# Fitting a minibinder to a MerR family regulator

A protein surface that mixes charged and oily side chains asks two things of a partner. Nonpolar patches need a close fit that excludes water, while charges need to stay wet or find an opposite charge. The site considered here, on a bacterial transcriptional regulator of the MerR family, has both kinds of chemistry along its helices.

The target sequence: MKPLSTIIPDCVVWTTNDALANAMNISLTQLRRDAAVLKALGLIRQLQLEETQQRYKGFDRRDSEIMWLFRQLVRERGRTQAINSIHQTIEEFYHRERDRQESSRAS

The starting design, a 78-residue helical minibinder: SEEEEEEEKEIREEILNYFVQQARKLGPEAFKEKYREVLIDMLNKYSIKEIEKFMKKRGIENPEDFLEVLKEVKKEIQ

Predicted complex (target, then binder):
């Protein structure tokens, strides 16, 4: 699995629906379908800002990472297998992040 | 739109199939622990009767363990 930084610079902490769809090279319809599934599974929140609730929906960096992991799983294994695998994929991805951080600190 | 409504039903079916399979695979106690917050959110949006009716309409098989956990979670939040 490739990190979100391969498609969106690290300094970007919020993406619009259009920006993330473009970065992942999928349609807005596909983005909405993926987001609806991940929200229903409790894996993303997809914040809607109260002051902008009419117009701005988007993803914070963590939700964007999960969207990107899910899209990669869909491409690799198909949608049914991606749904079955996404919890474990998230756990393994962030487990490696903790191990990397701990190794840096121990040096 | 009608297309968005059909898409939402398809997504709901995908999710319910996943939960039904997970409840059978993990067993009711582990399933409840892993998904408690999501199940609470689901019960805030739909009654158990609505969920049962939808699953029957879509032909979702073997829902018994999942439904048992939903009933348990509902009691815990009342």
């Amino acid at each position: 699995m490739k990190p979100l930084s391969t498609i969106i610079p690290d300094c970007v902490v919020w993406t619009t629906n259009d920006a993330l769809a473009n970065a992942m090279n999928i349609s807005l319809t596909q983005l909405r379908r993926d987001a609806a599934v991940l929200k229903a599974l409790g894996l993303i929140r997809q914040l809607q800002l109260e002051e902008t609730q009419q117009r701005y929906k988007g993803f914070d960096r963590r939700d964007s990472e999960i969207m990107w992991l899910f899209r990669q799983l869909v491409r690799e294994r198909g949608r049914t297998q991606a749904i079955n695998s996404i919890h474990q994929t998230i756990e393994e991805f962030y487990h490696r992040e903790r191990d990397r951080q701990e190794s840096s600190r121990a040096s | 739109s009608e297309e968005e409504e059909e898409e939402e039903k398809e997504i709901r079916e995908e999710i319910l199939n996943y939960f039904v399979q997970q409840a059978r695979k993990l067993g009711p106690e582990a399933f409840k622990e892993k998904y408690r917050e999501v199940l609470i959110d689901m019960l805030n949006k739909y009654s158990i009767k609505e969920i049962e009716k939808f699953m029957k309409k879509r032909g979702i098989e073997n829902p018994e363990d999942f439904l048992e956990v939903l009933k348990e979670v509902k009691k815990e939040i009342q």

All structures and binding outcomes here come from computer prediction, with no laboratory measurement behind them. Each candidate is made from the current lead and compared with it. The first lead is the starting design, which has no reliable predicted position on the target.

## Phe19 to Ile and Gln21 to Ser

Predicted binding by this candidate trails that of the starting design. Both mutations shrink side chains on the binder's first helix. Neither design settles into a trustworthy pose, so contacts cannot explain the difference, and the start remains the lead.

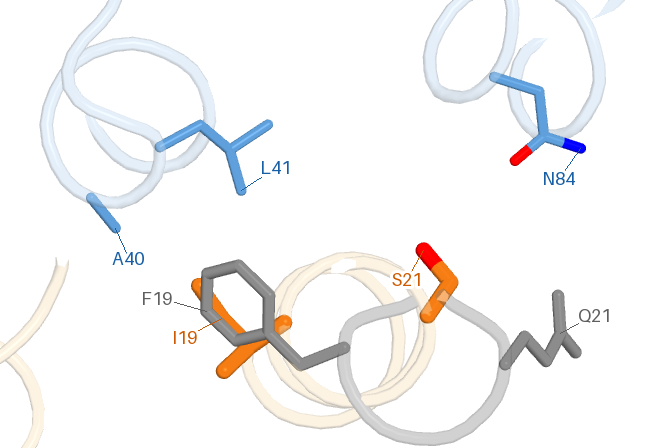
Phe19 to Ile and Gln21 to Ser near target Ala40, Leu41 and Asn84, with old side chains in gray, new ones in orange and target residues in blue. In every panel, a dashed line is a polar contact in that particular model; some don't hold up in repeat predictions, and the text doesn't count them.

## Ile15 to Val and Tyr35 to Phe

There is reason to expect that this pair makes binding stronger. A defined pose appears, with Val15 on the first helix against target Ala40 and Leu41, and Phe35 on the second against target His87. Trimming a carbon from one and a hydroxyl from the other may let these nonpolar surfaces meet, though the effects cannot be separated. Both carry forward.

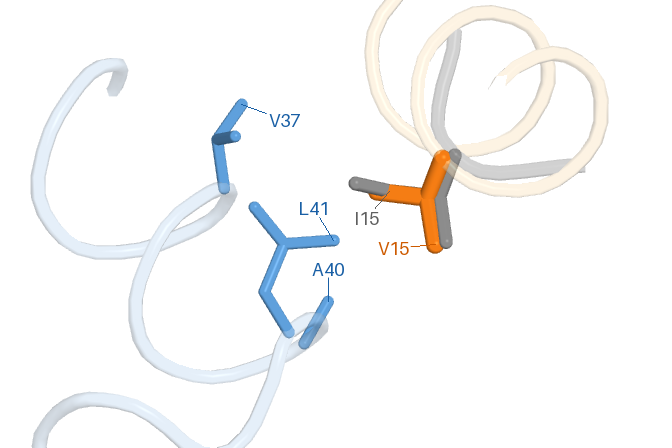
Ile15 to Val, with target Val37, Ala40 and Leu41.

## Glu52 to Asp

This mutation likely gives a better binder than the current lead. Position 52, on the third helix, has no consistent target contact before or after, so any effect is presumably indirect. Elsewhere, binder Glu3 and Glu4 reach target Arg32, Glu4 hydrogen bonds to target Asn17, and binder Ile11 leaves target Ala36 and Val37. Asp52 is kept.

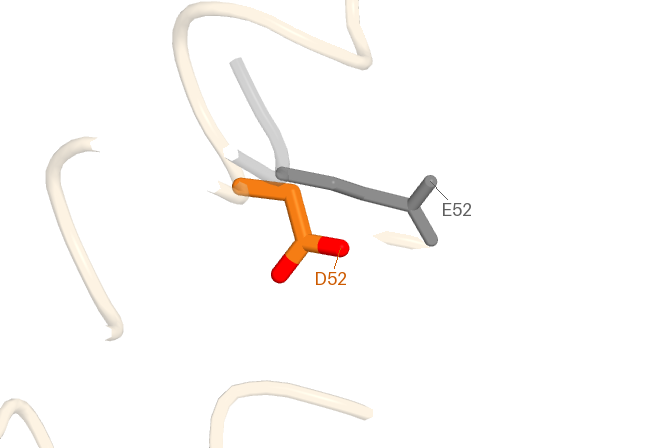
Glu52 to Asp, with no target residue close enough to draw.

## Glu14 to Gln and Phe35 to Trp

Predicted binding is sharply down against the current lead, and the pose becomes unreliable. In the lead, Glu14 on the first helix forms a salt bridge with target Arg79 and touches Ile83. Glutamine lacks the charge for that bridge, while tryptophan may be too bulky where Phe35 meets target His87. Either could be responsible, and neither is kept.

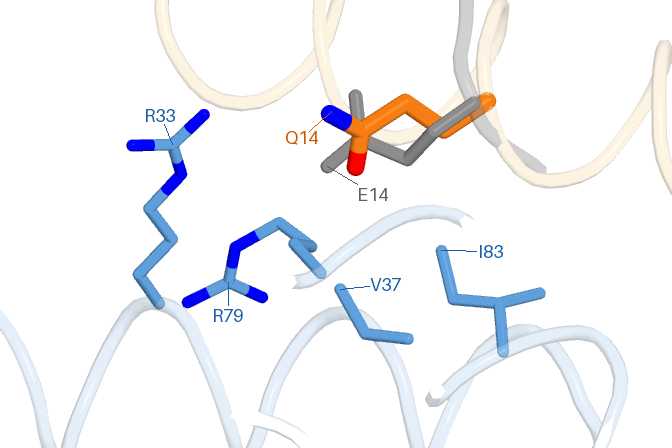
Glu14 to Gln, with target Arg33, Val37, Arg79 and Ile83.

## Glu7 to Met and Ile11 to Val

In the prediction, this candidate surpasses the current lead. Glu7 only grazes the target, whereas Met7 lies against target Arg33, whose carbon stem can suit a flexible nonpolar neighbor. Val11 rests on target Ala36 and Val37, where Ile11 had lost its hold.

Further along the first helix, Glu10 gains a salt bridge to target Arg33, Glu14 nestles against Arg79 and Val15 reaches Val37, while the Glu3 and Glu4 contacts disappear. The helix seems to seat better, and both mutations carry forward.

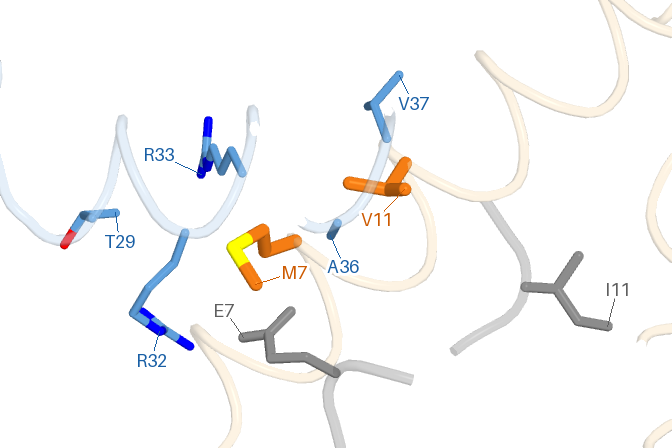
Glu7 to Met and Ile11 to Val, with the old binder laid onto the new pose beside target Thr29, Arg32, Arg33, Ala36 and Val37.

## Glu14 to Arg and Tyr18 to Leu

These mutations are expected to make binding much weaker. In the lead, Tyr18 on the first helix lies among target Leu41, Ile83, Asn84 and His87, hydrogen bonding to the histidine. Leucine removes that broad ring, and Arg14 would put a positive charge beside target Arg79. The binder shifts to a different pose, with both new residues against target Tyr56. The pair is dropped.

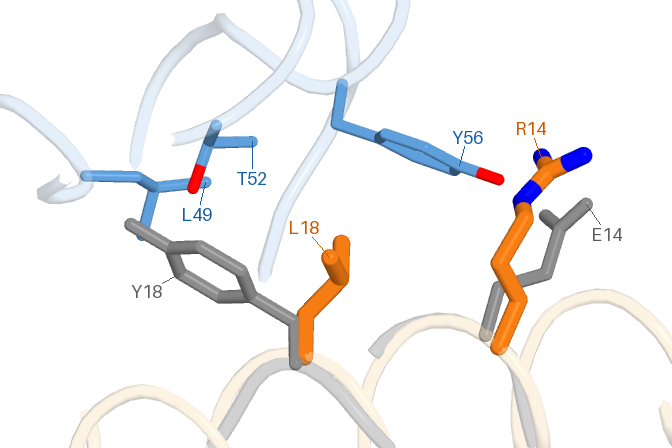
Tyr18 to Leu and Glu14 to Arg, with the old binder laid onto the new pose near target Leu49, Thr52 and Tyr56.

## Phe19 to Ala and Lys34 to Leu

This is likely a far poorer binder than the current lead. Ala19 loses the contact Phe19 makes with target Leu41, and Leu34, on the second helix, loses the lysine's contact with target His87. Binder Val38 now touches Leu41, but Val15 slips off target Val37 and Ala40. Thinner coverage of the nonpolar patch is a plausible cause, and the lead stands.

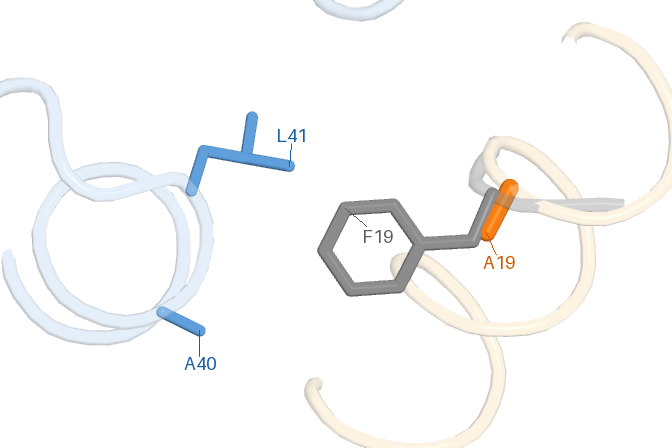
Phe19 to Ala, with target Ala40 and Leu41.

## Ile51 to Leu

Predicted binding is flat against the current lead. Neither isomer at this third-helix position holds a contact with the target. Binder Val15 loses touch with target Val37, apparently at little cost. Ile51 stays.

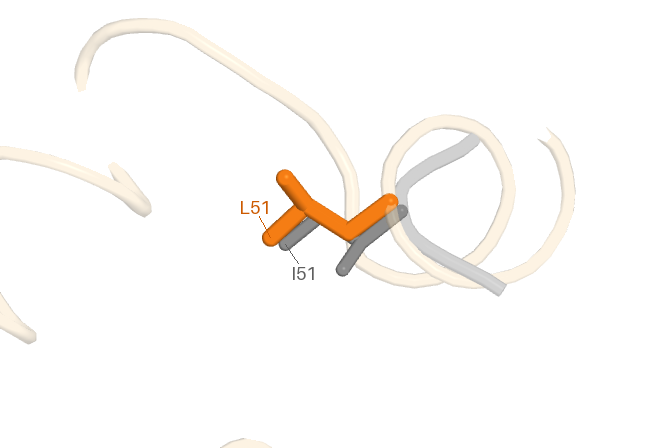
Ile51 to Leu, with no target residue within drawing range.

## Val38 to His

Modelled binding by this candidate falls far behind the current lead. Val38, on the second helix, only brushes target Ala40, Leu41 and Gly42. Histidine presses against Leu41 and hydrogen bonds to its backbone, but binder Val15, Phe19 and Lys34 lose their contacts with target Val37, Leu41 and His87, respectively. The larger polar ring seems to win its bond by displacing its neighbors. It is not kept.

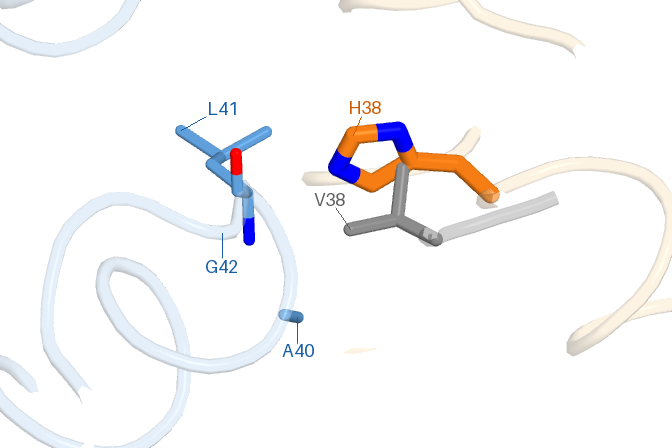
Val38 to His, with target Ala40, Leu41 and Gly42.

## Met7 to Asn and Lys34 to Ile

There is reason to expect weaker binding from this pair. Asn7 still touches target Arg33, but offers less nonpolar surface than methionine. Ile34 gives up the contact with target His87, and binder Val15 leaves target Val37. The cost cannot be assigned to one mutation, and the lead is unchanged.

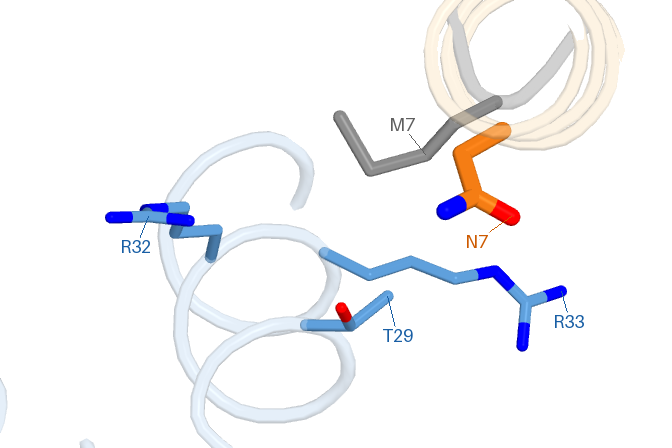
Met7 to Asn, with target Thr29, Arg32 and Arg33.

## Met7 to Val and Tyr18 to Asn

This candidate is likely a poorer binder than the current lead. Val7 keeps the contact with target Arg33. Asn18 still meets target Leu41 and Ile83, and hydrogen bonds to the Ile83 backbone, but no longer reaches Asn84 or His87. A small amide may be a poor substitute for a ring spanning that surface. Neither mutation is retained.

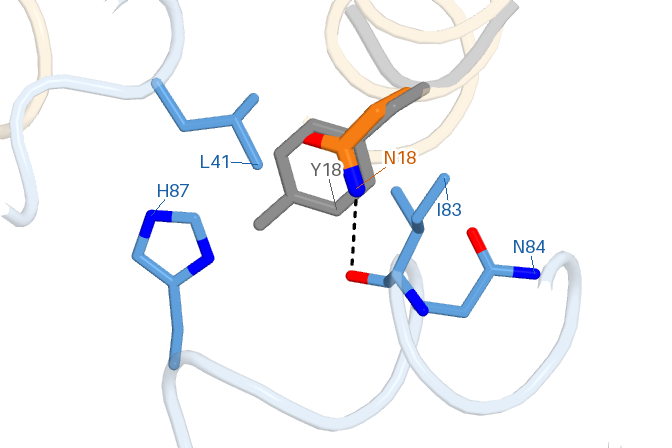
Tyr18 to Asn, with target Leu41, Ile83, Asn84 and His87.

## Met7 to Tyr, Glu10 to Lys and Val11 to Ser

Computed binding is steeply down against the current lead. Tyr7 touches target Thr29 as well as Arg33, but Lys10 reverses a charge and forfeits the salt bridge to Arg33. Small, polar Ser11 only skims the target where valine sat on Ala36 and Val37. Both losses could contribute, and the trio is discarded.

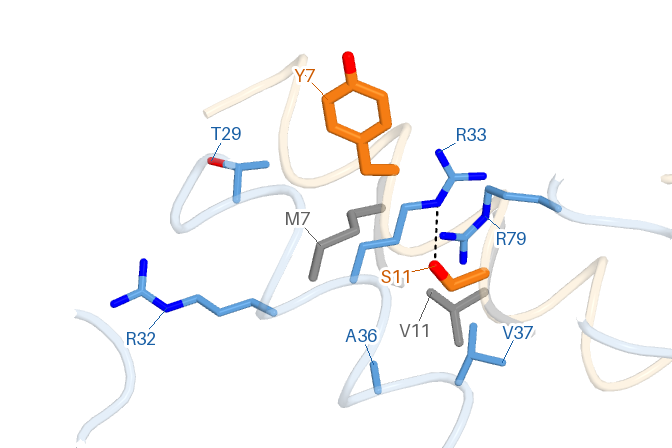
Val11 to Ser and Met7 to Tyr, with target Thr29, Arg32, Arg33, Ala36, Val37 and Arg79.

## Glu14 to Trp, Val15 to Ile and Phe19 to Met

Predicted binding trails the current lead by a wide margin, and no dependable pose remains. Trp14 cannot form the salt bridge to target Arg79, Ile15 adds bulk where valine meets target Val37, Ala40 and Leu41, and Met19 replaces the ring on Leu41. With so much altered at once, the cause is unresolved. The lead holds.

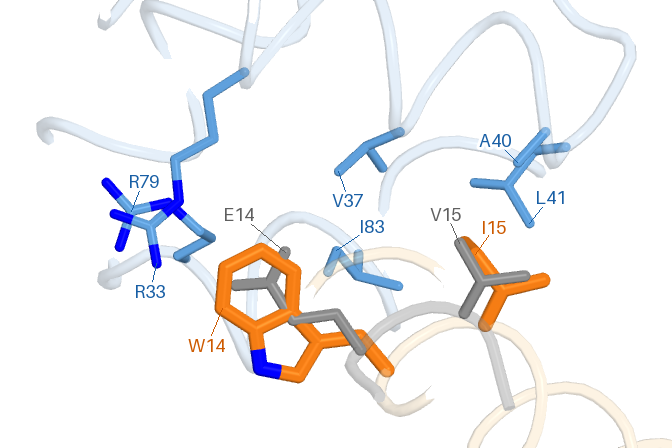
Glu14 to Trp and Val15 to Ile, with target Arg33, Val37, Ala40, Leu41, Arg79 and Ile83.

## Glu4 to Asp, Tyr18 to Phe and Lys25 to Leu

Together, these mutations are expected to make binding stronger. Asp4 forms a salt bridge with target Arg32, where Glu4 had no lasting contact. Phe18 keeps tyrosine's contacts with target Leu41, Ile83, Asn84 and His87 but lacks its hydrogen bond, suggesting that the ring matters more than the hydroxyl.

Position 25, also on the first helix, stays clear of the target, and binder Lys34 loosens from His87. No single mutation can claim the gain, and all three carry forward.

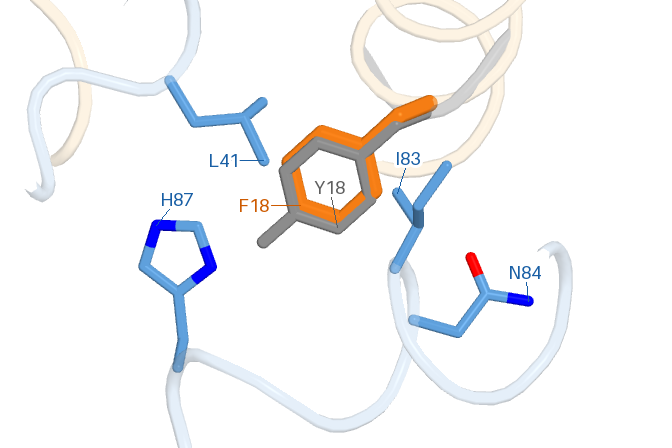
Tyr18 to Phe, with target Leu41, Ile83, Asn84 and His87.

## Met7 to Tyr and Val15 to Met

The result is likely a much poorer binder than the current lead, without a reliable pose. Tyr7 puts a rigid ring where methionine lies along target Arg33, and Met15 is longer than the valine on target Val37 and Ala40. Crowding at either spot is possible, and the pair is dropped.

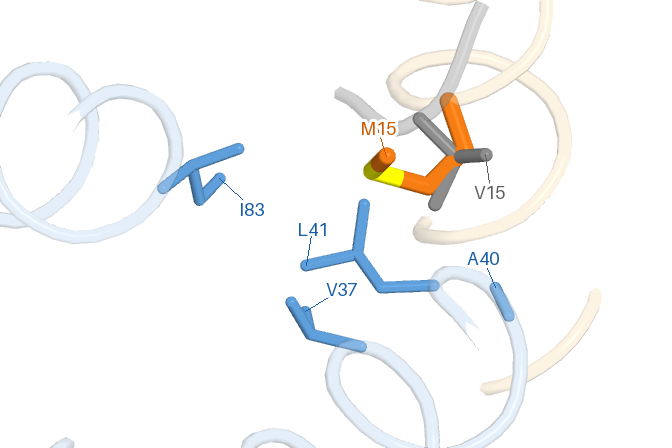
Val15 to Met, with target Val37, Ala40, Leu41 and Ile83.

## Lys34 to Ser and Val38 to Ile

Predicted binding is down against the current lead. Ser34 loses the lysine's faint contact with target His87. Ile38 makes firmer contact with target Leu41 than valine does, while binder Val15 leaves target Val37. These small shifts give no clear explanation, and the lead stays.

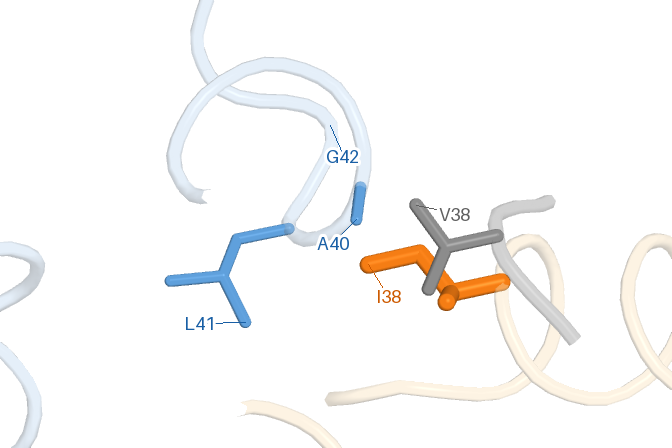
Val38 to Ile, with target Ala40, Leu41 and Gly42.

## Glu5 to Lys, Val38 to Pro and Ile51 to Leu

Modelled binding by this candidate resembles that of the current lead. Positions 5 and 51 remain off the interface, while Pro38 settles against target Leu41. Binder Met7 gains target Arg32, Lys34 regains His87, and Val15 trades Val37 for Leu41. The rearrangement brings no clear benefit and is not adopted.

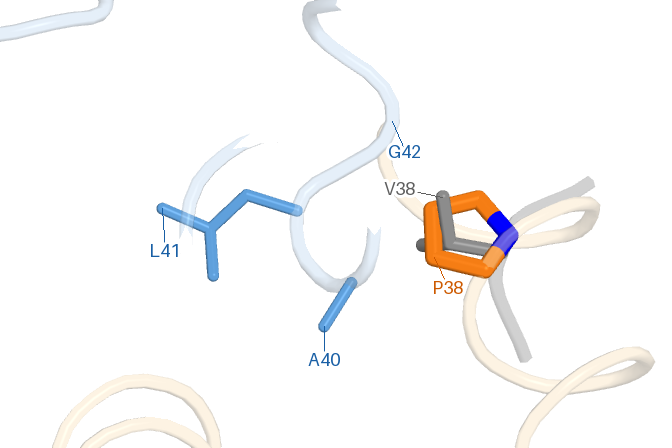
Val38 to Pro, with target Ala40, Leu41 and Gly42.

## Arg58 to His

This mutation is expected to make binding neither stronger nor weaker. Neither residue engages the target from this spot on the third helix, and an added contact between binder Met7 and target Arg32 makes no evident difference. Arg58 stays.

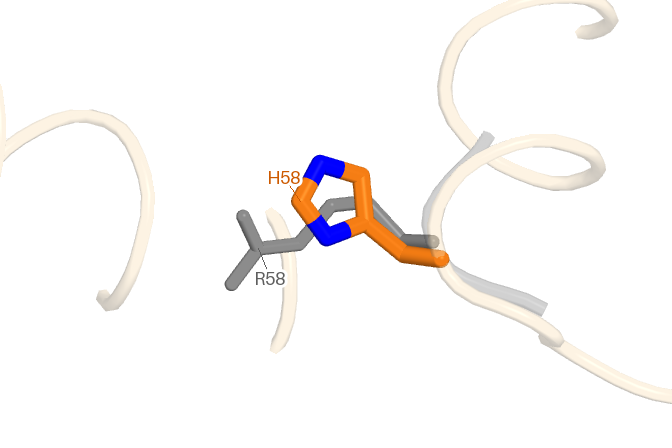
Arg58 to His, with no target residue near enough to show.

## Val38 to Pro

On its own, this mutation likely leaves the binder on par with the current lead. Proline rests on target Leu41, which valine only brushes, and no other contact changes. Its compact ring may fit without the disruption seen with histidine, but it brings no predicted gain, so Val38 remains.

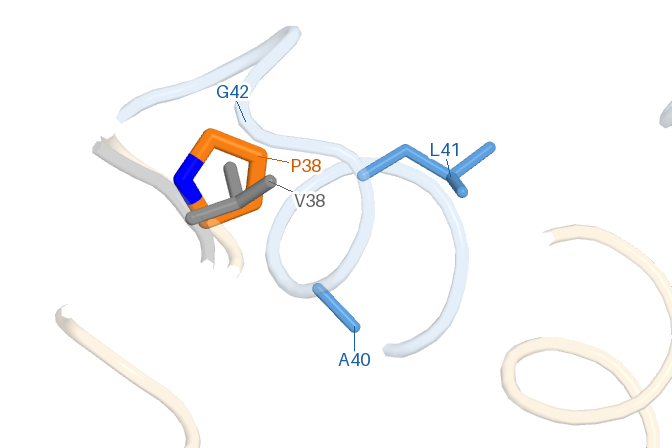
Val38 to Pro as a single mutation, with target Ala40, Leu41 and Gly42.

## What this target wants

The best design overall is the candidate that introduced Asp4, Phe18 and Leu25, and it also inherits Met7, Val11, Val15, Phe35 and Asp52. It has a confidently modelled interface and is predicted to bind far better than the start.

Its sequence: SEEDEEMEKEVREEVLNFFVQQARLLGPEAFKEKFREVLIDMLNKYSIKEIDKFMKKRGIENPEDFLEVLKEVKKEIQ

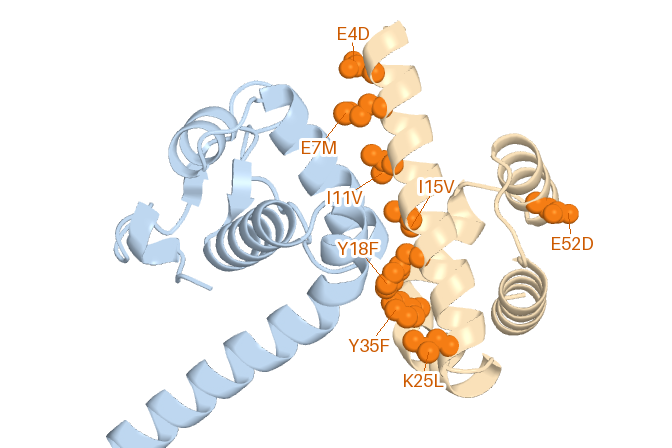
The whole final complex, with the target in pale blue, the binder in pale orange and side chains that differ from the start as orange spheres.

The predictions favor an interface carried mainly by the binder's first helix, with acidic side chains facing the target's arginines. Asp4 pairs with Arg32, Glu10 with Arg33, and Glu14 with both Arg33 and Arg79, while flexible Met7 lies along Arg33.

They also favor small nonpolar side chains at binder positions 11 and 15, where valines cover target Ala36, Val37 and Ala40. Aromatic rings complete the surface: Phe18 among target Leu41, Ile83, Asn84 and His87, Phe19 on Leu41, and Phe35 from the second helix on His87.

The predictions discourage losing the negative charge at binder position 10 or 14, enlarging 15 or 35, making 11 polar, or removing the rings at 18 and 19, although these lessons all come from combined mutations. Histidine at 38 is unfavorable by itself, a reminder that a new hydrogen bond may be worth less than the fit it disturbs.